# Designing a minibinder against Rho GTPase-activating protein 27

The binder covers a mostly helical surface on the Rho-GAP domain of human Rho GTPase-activating protein 27, where prolines, methionines and other nonpolar residues lie alongside arginines and a glutamate. All structures and outcomes described here are predictions from a structural model, plausible but not verified by measurement.

Target sequence: CALAALCERERSRVPRFVQQCIRAVEARGLDIDGLYRISGNLATIQKLRYKVDHDERLDLDDGRWEDVHVITGALKLFFRELPEPLFPFSHFRQFIAAIKLQDQARRSRCVRDLVRSLPAPNHDTLRMLFQHLCRVIEHGEQNRMSVQSVAIVFGPTLLRPEVEETSMPMTMVFQNQVVELILQQCADIF

Starting binder sequence: SEKYRERIRWIYYDVLIQLQLYVIDKLKEGGFTDQDLEDFGDENSDALDELRRASERIQDRIYSDMFEMVSILLQ

In silico complex, binder last:
Amino acid sequence: CALAALCERERSRVPRFVQQCIRAVEARGLDIDGLYRISGNLATIQKLRYKVDHDERLDLDDGRWEDVHVITGALKLFFRELPEPLFPFSHFRQFIAAIKLQDQARRSRCVRDLVRSLPAPNHDTLRMLFQHLCRVIEHGEQNRMSVQSVAIVFGPTLLRPEVEETSMPMTMVFQNQVVELILQQCADIF
Amino acid sequence: SEKYRERIRWIYYDVLIQLQLYVIDKLKEGGFTDQDLEDFGDENSDALDELRRASERIQDRIYSDMFEMVSILLQ
């Protein structure tokens, strides 16, 4: 289901699953080692995603979802399964071009302008996600998740080209750098 | 078939993600801080460009080997 259609159906600016996952992760604590890096049980992650995709009632406090790595894994899988990534295909080349700008001030301004130009559901969902990830990074002494580590985890999940090319490893570097810049400047960009 | 290719693509991305995190872990075990890594990049951009190009060749090889291995396992 496309992001905009999901948000319209739910009458919410951000998919409820995203809101529920973030709320659950934050309620359980951000000091957990390897948050977003460690994978939970895949079968359990897929069961959680199936329940959500079929509009079943969801209670993340249920004992079946006690492993926080199942919740973060399901959230990552949700973003991977969208028909388009949160940074839509139409903006992908512009974000890559912006991150390649050599002047730091211009690079930051271009990325900010691009984020602010996104459709409302994409923008609002990204804002909520990045604000959460910045809080995760603030707990980095305990969870060991730095800006760089979070950017590596989320780069390809949030930005992908529509047509894959032979330079996929180089593209991934730039995808990570877009996410890293936004994490470093989250308050200014949104 | 298209479904399996998408799954293999995400397995490959996950391997690359973990490889990058592993390298960072090893550098930090060797005494490098996050600031040291950022400072090193700023001061040694030409050398890092050369290293990055070499790393891309290694990553491409890993992708090829993984795809071949999965192909053999599915026969």

The binder has 75 residues in three helices, and helix 1 supplies most of the starting interface. Each round makes substitutions in the parent sequence, meaning the best design so far, and is compared with it.

## Round 1: Gln18Glu

Binder Gln18, on helix 1, grazes target Arg37. Under Gln18Glu, the predicted affinity hardly moves, and the parent sequence stays.

Glu18 forms a salt bridge with Arg37, while the bridge between binder Arg9 and target Glu164 disappears. The gain and the loss may offset each other.

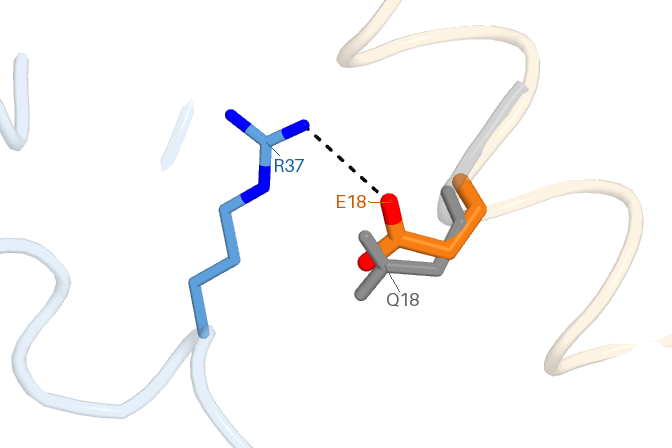
Gln18Glu beside target Arg37, with the old side chain in gray, the new one in orange and the target in blue. Only one of the repeated predictions is pictured each time, with dashes for its possible hydrogen bonds; the discussion ignores those that don't recur across predictions.

## Round 2: Tyr12Leu, Gln20Leu and Leu21His

On binder helix 1, Tyr12 rests on target Met168, Gln20 touches target Ile152 and hydrogen-bonds to Asn176, and Leu21 lies against target Arg37, Ser149 and Ile152. Carrying these substitutions, the binder is predicted to bind like the parent sequence, so none is kept.

The binder shifts position. Leu12 loses Met168 and Leu20 loses the hydrogen bond, while His21 keeps its neighbors and adds a hydrogen bond to the Ser149 backbone. These effects may cancel, but they cannot be separated here.

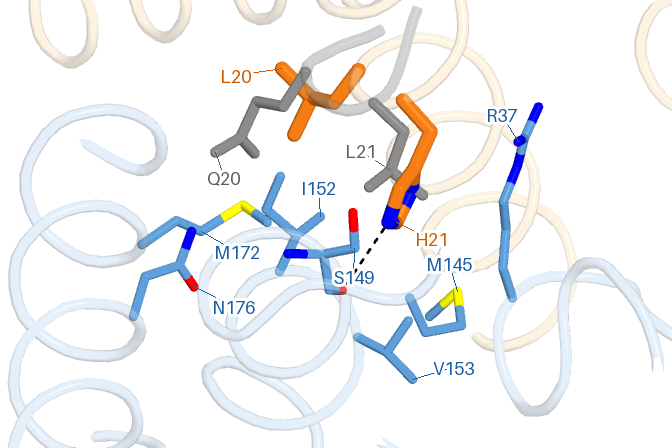
Leu21His and Gln20Leu among target residues including Arg37, Ser149, Ile152 and Asn176.

## Round 3: Trp10Tyr

Binder Trp10, on helix 1, nestles against target Arg80, Pro156, Thr157 and Arg160. The predicted effect of Trp10Tyr on binding is strongly unfavorable, and tryptophan stays.

The variant cannot be placed reliably on the target, so its contacts are unknown. Tyrosine's single ring is probably too small to span the surface that the indole covers.

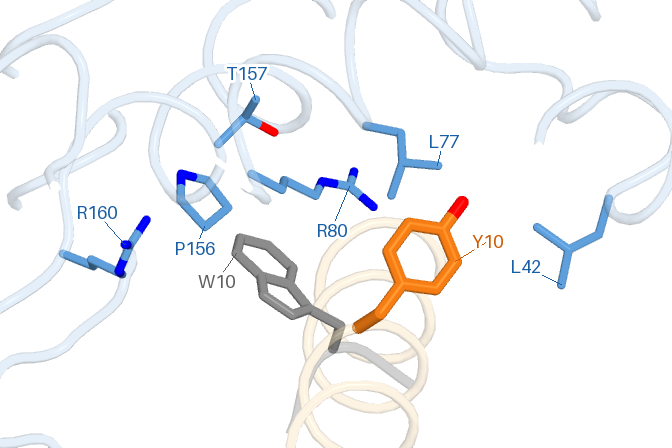
Trp10Tyr with target Leu42, Leu77, Arg80, Pro156, Thr157 and Arg160.

## Round 4: Arg9Lys

Binder Arg9, on helix 1, lies against target Glu164 and forms a salt bridge with it. In predicted binding, Arg9Lys roughly matches the parent sequence and is not adopted.

Lys9 preserves the bridge, though it also approaches the like-charged target Arg160. The two basic side chains appear interchangeable here.

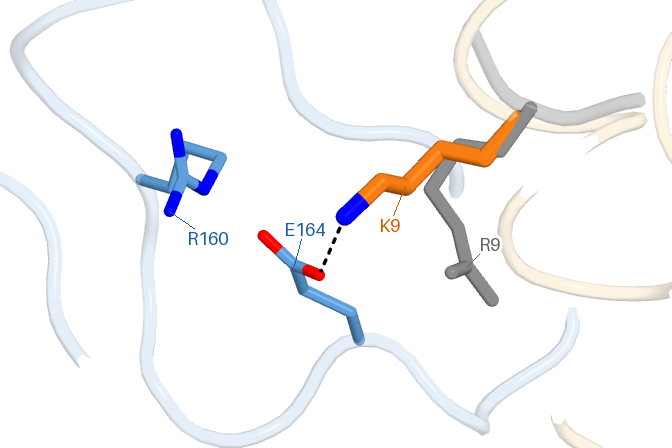
Arg9Lys with target Arg160 and Glu164.

## Round 5: Asp34Gly, Asp60Asn and Phe67Ile

Binder Asp34, on helix 2, brushes target Ser146 and Gln148. On binder helix 3, Asp60 just reaches target Pro169, and Phe67 makes no lasting contact. This set is worth a look because predicted binding barely responds to it. The parent sequence stays.

Asn60 settles against Pro169 as binder Gln59 leaves it, while Gly34 and Ile67 do not engage the target. Trading one contact on the proline for another probably gains little.

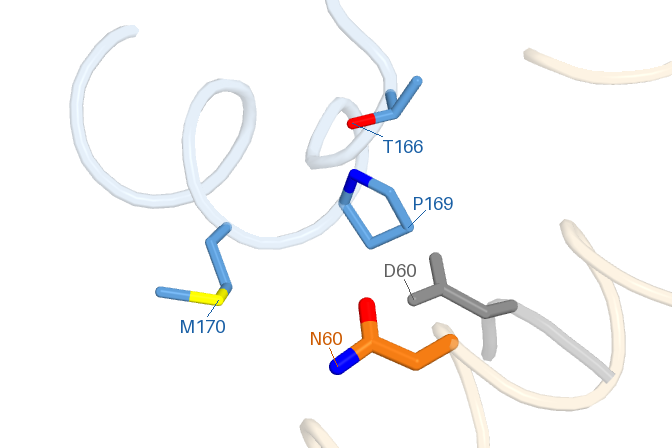
Asp60Asn with target Thr166, Pro169 and Met170.

## Round 6: Tyr13Ile

Binder Tyr13, on helix 1, leans on target Met168 and Met172. The outcome of Tyr13Ile for predicted binding is an improvement, and the variant becomes the parent sequence.

Ile13 keeps Met168 and exchanges Met172 for target Pro156, while binder Arg9 moves against Met168. A compact, branched, nonpolar side chain may fit beside the proline better than a long aromatic one with a polar tip.

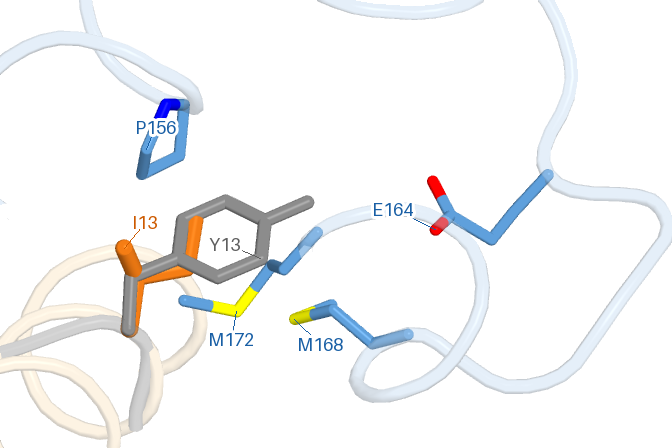
Tyr13Ile with target Pro156, Glu164, Met168 and Met172.

## Round 7: Gln20Val

Binder Gln20 sits against target Ile152 and hydrogen-bonds to target Asn176. Under Gln20Val, the predicted affinity moves sharply upward, and Val20 joins Ile13 in the parent sequence.

Val20 loses the hydrogen bond and only grazes Ile152, so its own contacts do not explain the gain. However, the binder shifts, bringing Asp65, Glu68 and Met69 of helix 3 onto target Pro169. The benefit probably comes from this new seating.

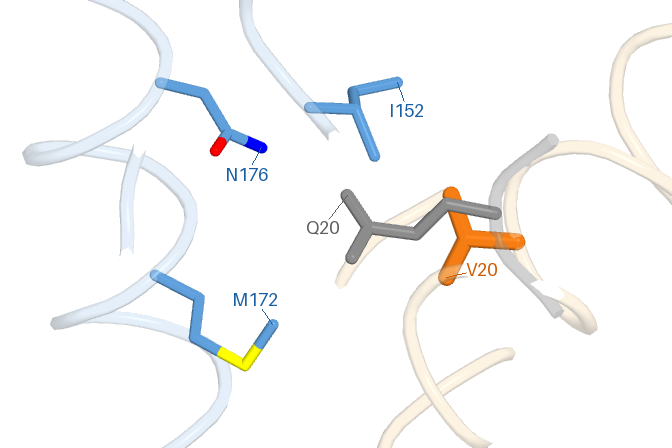
Gln20Val with target Ile152, Met172 and Asn176.

## Round 8: Lys28Gln, Asp65Val and Met69Leu

Binder Lys28, on helix 1, has no regular target partner. On binder helix 3, Asp65 touches target Pro169, and Met69 spans target Pro169, Met172 and Val173. Carrying these substitutions, the binder is predicted to bind far worse than the parent sequence, and they are discarded.

Val65 scarcely reaches Pro169, Leu69 loses Val173, and Gln28 remains unengaged. Helix 1 also loses contacts with target Pro156 and Met168. Branched side chains may fit the helix 3 contact poorly, but no single substitution can be blamed.

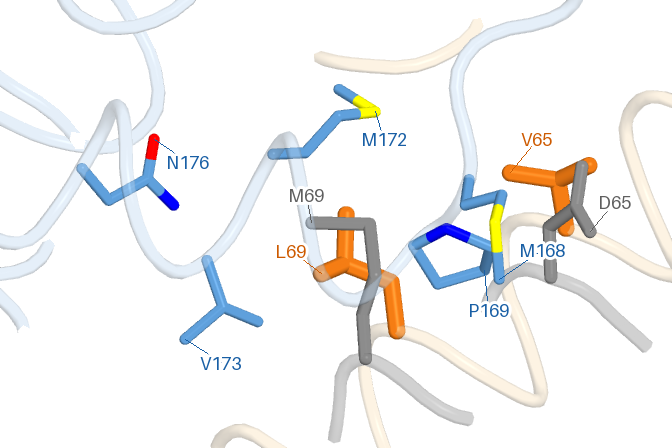
Met69Leu and Asp65Val with target Met168, Pro169, Met172, Val173 and Asn176.

## Round 9: Asp34Ala

Binder Asp34, on helix 2, now makes no consistent contact with the target. The predicted effect of Asp34Ala on binding is neutral, and aspartate stays.

Ala34 is equally uninvolved, which is probably why removing the charge matters so little.

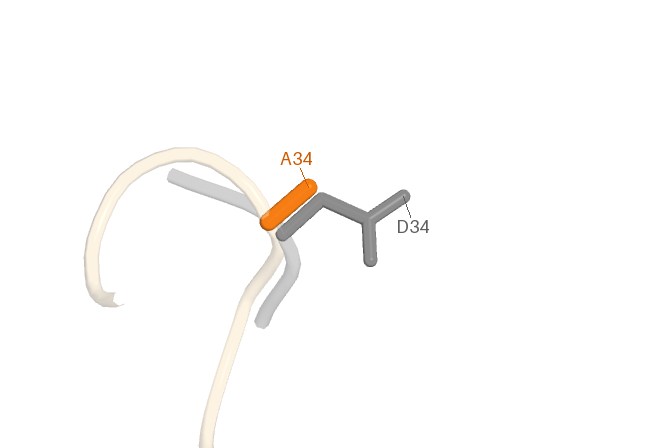
Asp34Ala, with no target residue near enough to be drawn.

## Round 10: Gln18Glu

In the current parent sequence, binder Gln18 hydrogen-bonds to the backbone of target Arg37. In modelled binding, Gln18Glu stands about level with that parent and is not kept.

Glu18 again forms a salt bridge with Arg37. It replaces an existing polar interaction, and charged groups are costly to withdraw from water, so the net benefit is plausibly small.

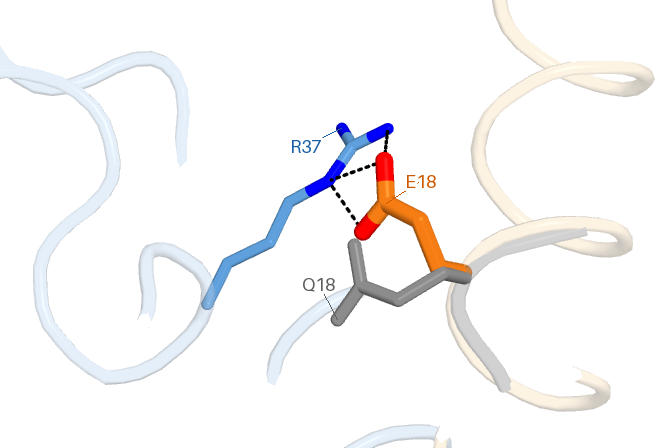
Gln18Glu next to target Arg37.

## Round 11: Leu73Lys

Binder Leu73, near the end of helix 3, lightly touches target Gln148, Ile152 and Asn176. Leu73Lys is instructive because it adds a charge with little effect on predicted binding. Leucine stays.

Lys73 rests against Ile152, while binder Ile13 loses target Met168. Lysine's hydrocarbon stem can probably stand in for leucine at this edge of the interface.

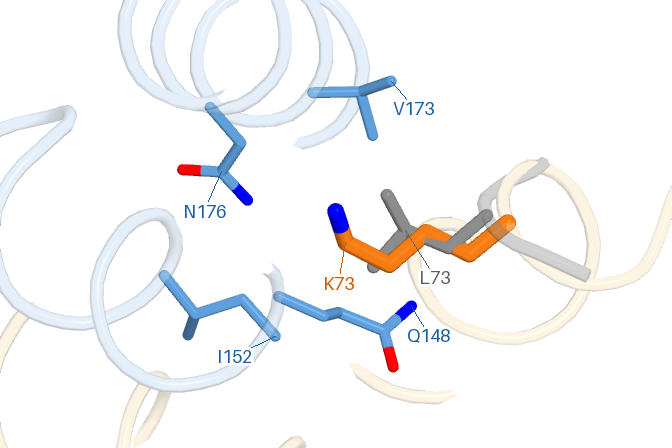
Leu73Lys with target Gln148, Ile152, Val173 and Asn176.

## Round 12: Arg9Glu

Binder Arg9 now makes only glancing contact with target Arg160 and Glu164. The outcome of Arg9Glu for predicted binding is a large loss, and the parent sequence stays.

Glu9 finds no stable partner. Elsewhere, binder Trp10 leaves target Pro156 and meets Leu42 and Leu77, and binder Met69 loses target Pro169. Repulsion from Glu164 may disturb the binder's seating well beyond the substituted position.

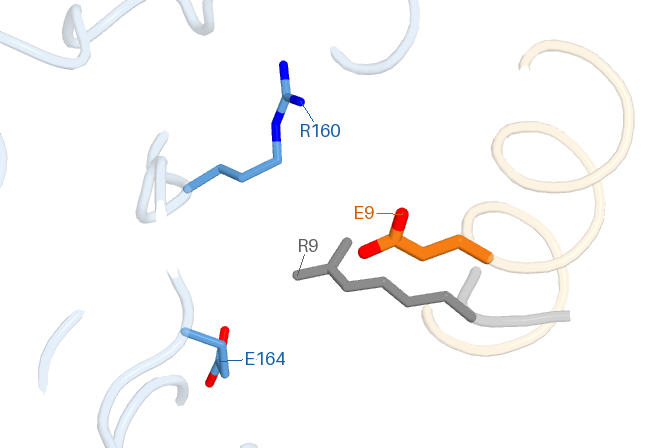
Arg9Glu with target Arg160 and Glu164.

## Round 13: Arg9Tyr

The starting point is again binder Arg9, loosely touching target Arg160 and Glu164. Under Arg9Tyr, the computed affinity stays about where it is, and arginine is retained.

Tyr9 skims target Arg160 and Met168. Since arginine, lysine and tyrosine are all tolerated, the loss with glutamate more likely reflects the added negative charge than the missing positive one.

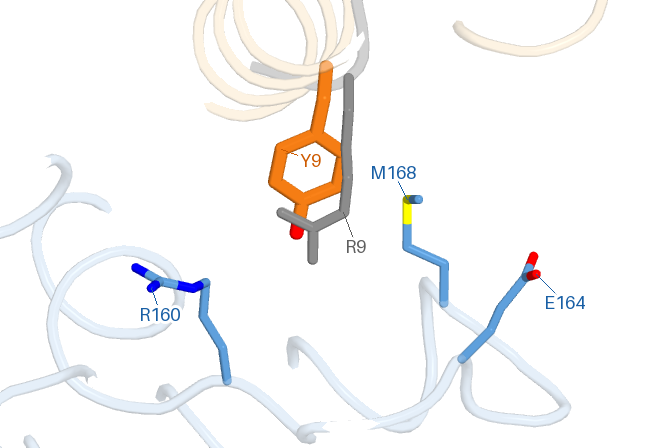
Arg9Tyr with target Arg160, Glu164 and Met168.

## Round 14: Ile11Val, Asp60Asn and Tyr63Lys

Binder Ile11, on helix 1, and Asp60 and Tyr63, on helix 3, all lack persistent target contacts. Carrying these substitutions, the binder is expected to bind much like the parent sequence, which stays.

The new residues do not engage the target either, which probably explains the tolerance. Binder Ile13 loses target Met168 at no evident cost.

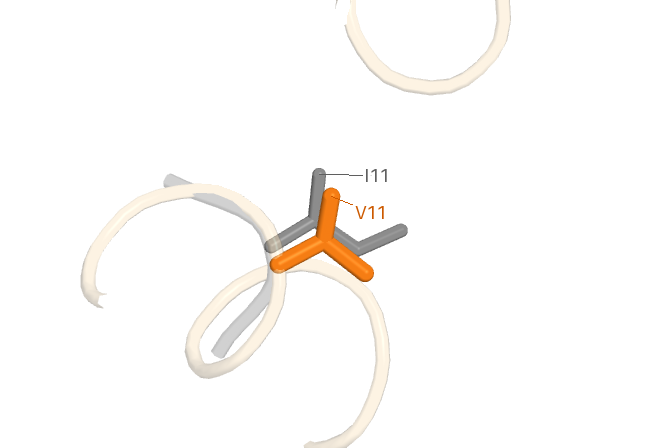
Ile11Val, with no target residue close enough to show.

## Round 15: Val20Gln, Gly41Lys and Ile62Ala

Binder Val20 grazes target Ile152, while binder Gly41 on helix 2 and Ile62 on helix 3 lie outside the interface. The predicted effect of this set on binding is favorable, and all three substitutions enter the parent sequence.

Gln20 regains its contact with Ile152 and its hydrogen bond to target Asn176, and helix 3 stays on target Pro169. Lys41 and Ala62 have no target partners, but binder Ile24 meets target Gln148, binder Arg61 forms a salt bridge with target Glu164, and binder Glu68 hydrogen-bonds to target Ser167.

This reverses the substitution of round 7, so the value of glutamine appears to depend on context. Lys41 and Ala62 may adjust the helical bundle so that Gln20 and helix 3 can engage together, but the contribution of each substitution is unknown.

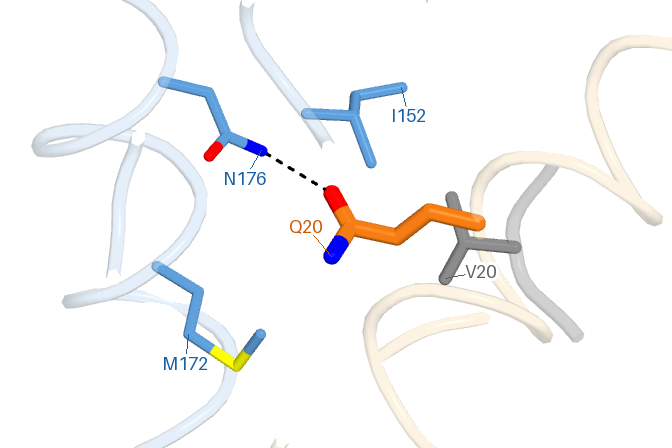
Val20Gln with target Ile152, Met172 and Asn176.

## Round 16: Gln59Ile

Binder Gln59, on helix 3, touches target Pro169 in the starting design but not in the current one. Gln59Ile approximately matches the parent sequence in predicted binding and is not adopted.

Ile59 also stays off the target. The salt bridge between binder Arg61 and target Glu164 is lost, which suggests that it is dispensable.

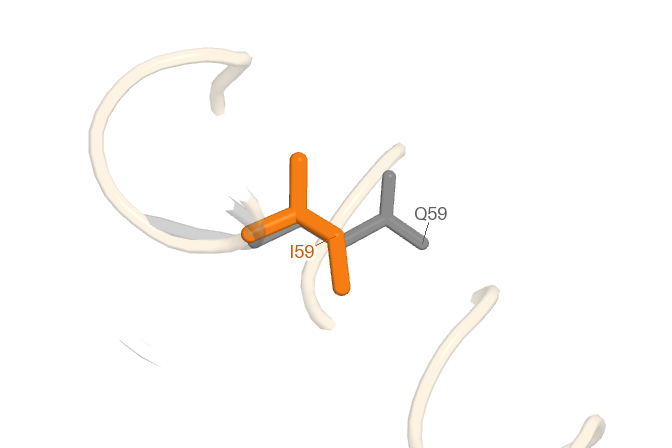
Gln59Ile, with no target residue within drawing range.

## Round 17: Asp39Asn

Binder Asp39, on helix 2, has no sustained contact with the target. Asp39Asn is worth noting because it removes a charge while leaving predicted binding about the same. Aspartate stays.

Asn39 likewise lies outside the interface, the likely reason for the result. Binder Gln18 regains its hydrogen bond to the backbone of target Arg37 without apparent benefit.

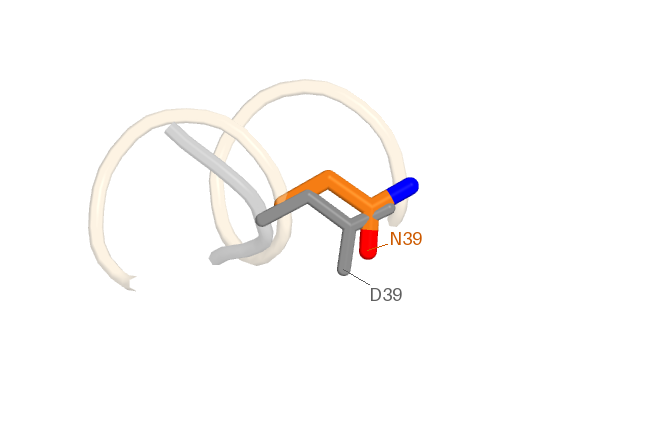
Asp39Asn, with no target residue near enough to appear.

## The best design

The best design comes from round 15 and is predicted to bind far better than the starting binder, with a confidently modelled interface. It carries Tyr13Ile, Gly41Lys and Ile62Ala, and position 20 is back to glutamine.

Final binder sequence: SEKYRERIRWIYIDVLIQLQLYVIDKLKEGGFTDQDLEDFKDENSDALDELRRASERIQDRAYSDMFEMVSILLQ

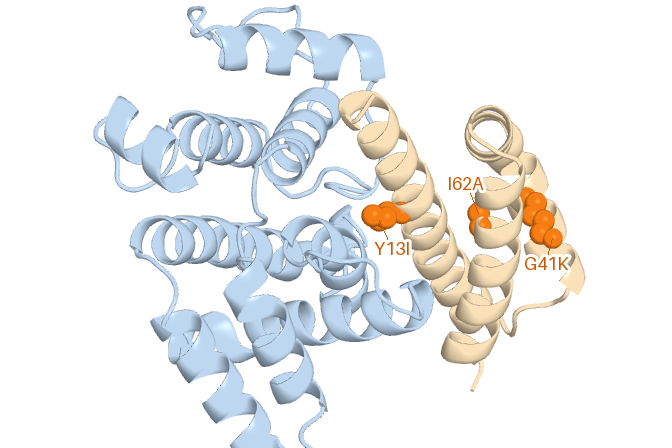
The final complex, with the target in pale blue, the binder in pale orange and the side chains that differ from the start as orange spheres.

## What this target wants from a binder

The predictions favor a largely nonpolar face on helix 1. Position 10 prefers the broad ring of tryptophan, set against target Arg80, Pro156, Thr157 and Arg160, and position 13 prefers compact isoleucine to tyrosine beside Pro156. Binder Tyr12, Leu16, Ile17, Leu21 and Ile24 extend this face, and binder Asp14 and Asp25 pair with target Arg80 and Arg37, although none of these is tested alone. Position 20 can favor either small, nonpolar valine or a glutamine that reaches target Asn176, apparently depending on the rest of the bundle.

The predictions also favor helix 3 lying over target Pro169 and its neighboring methionines, using binder Asp65, Glu68, Met69 and Ile72. They give little reward for an extra salt bridge at position 18 or for most substitutions away from the interface. They argue against tyrosine at position 10, a negative charge at position 9, and the combination of Lys28Gln, Asp65Val and Met69Leu.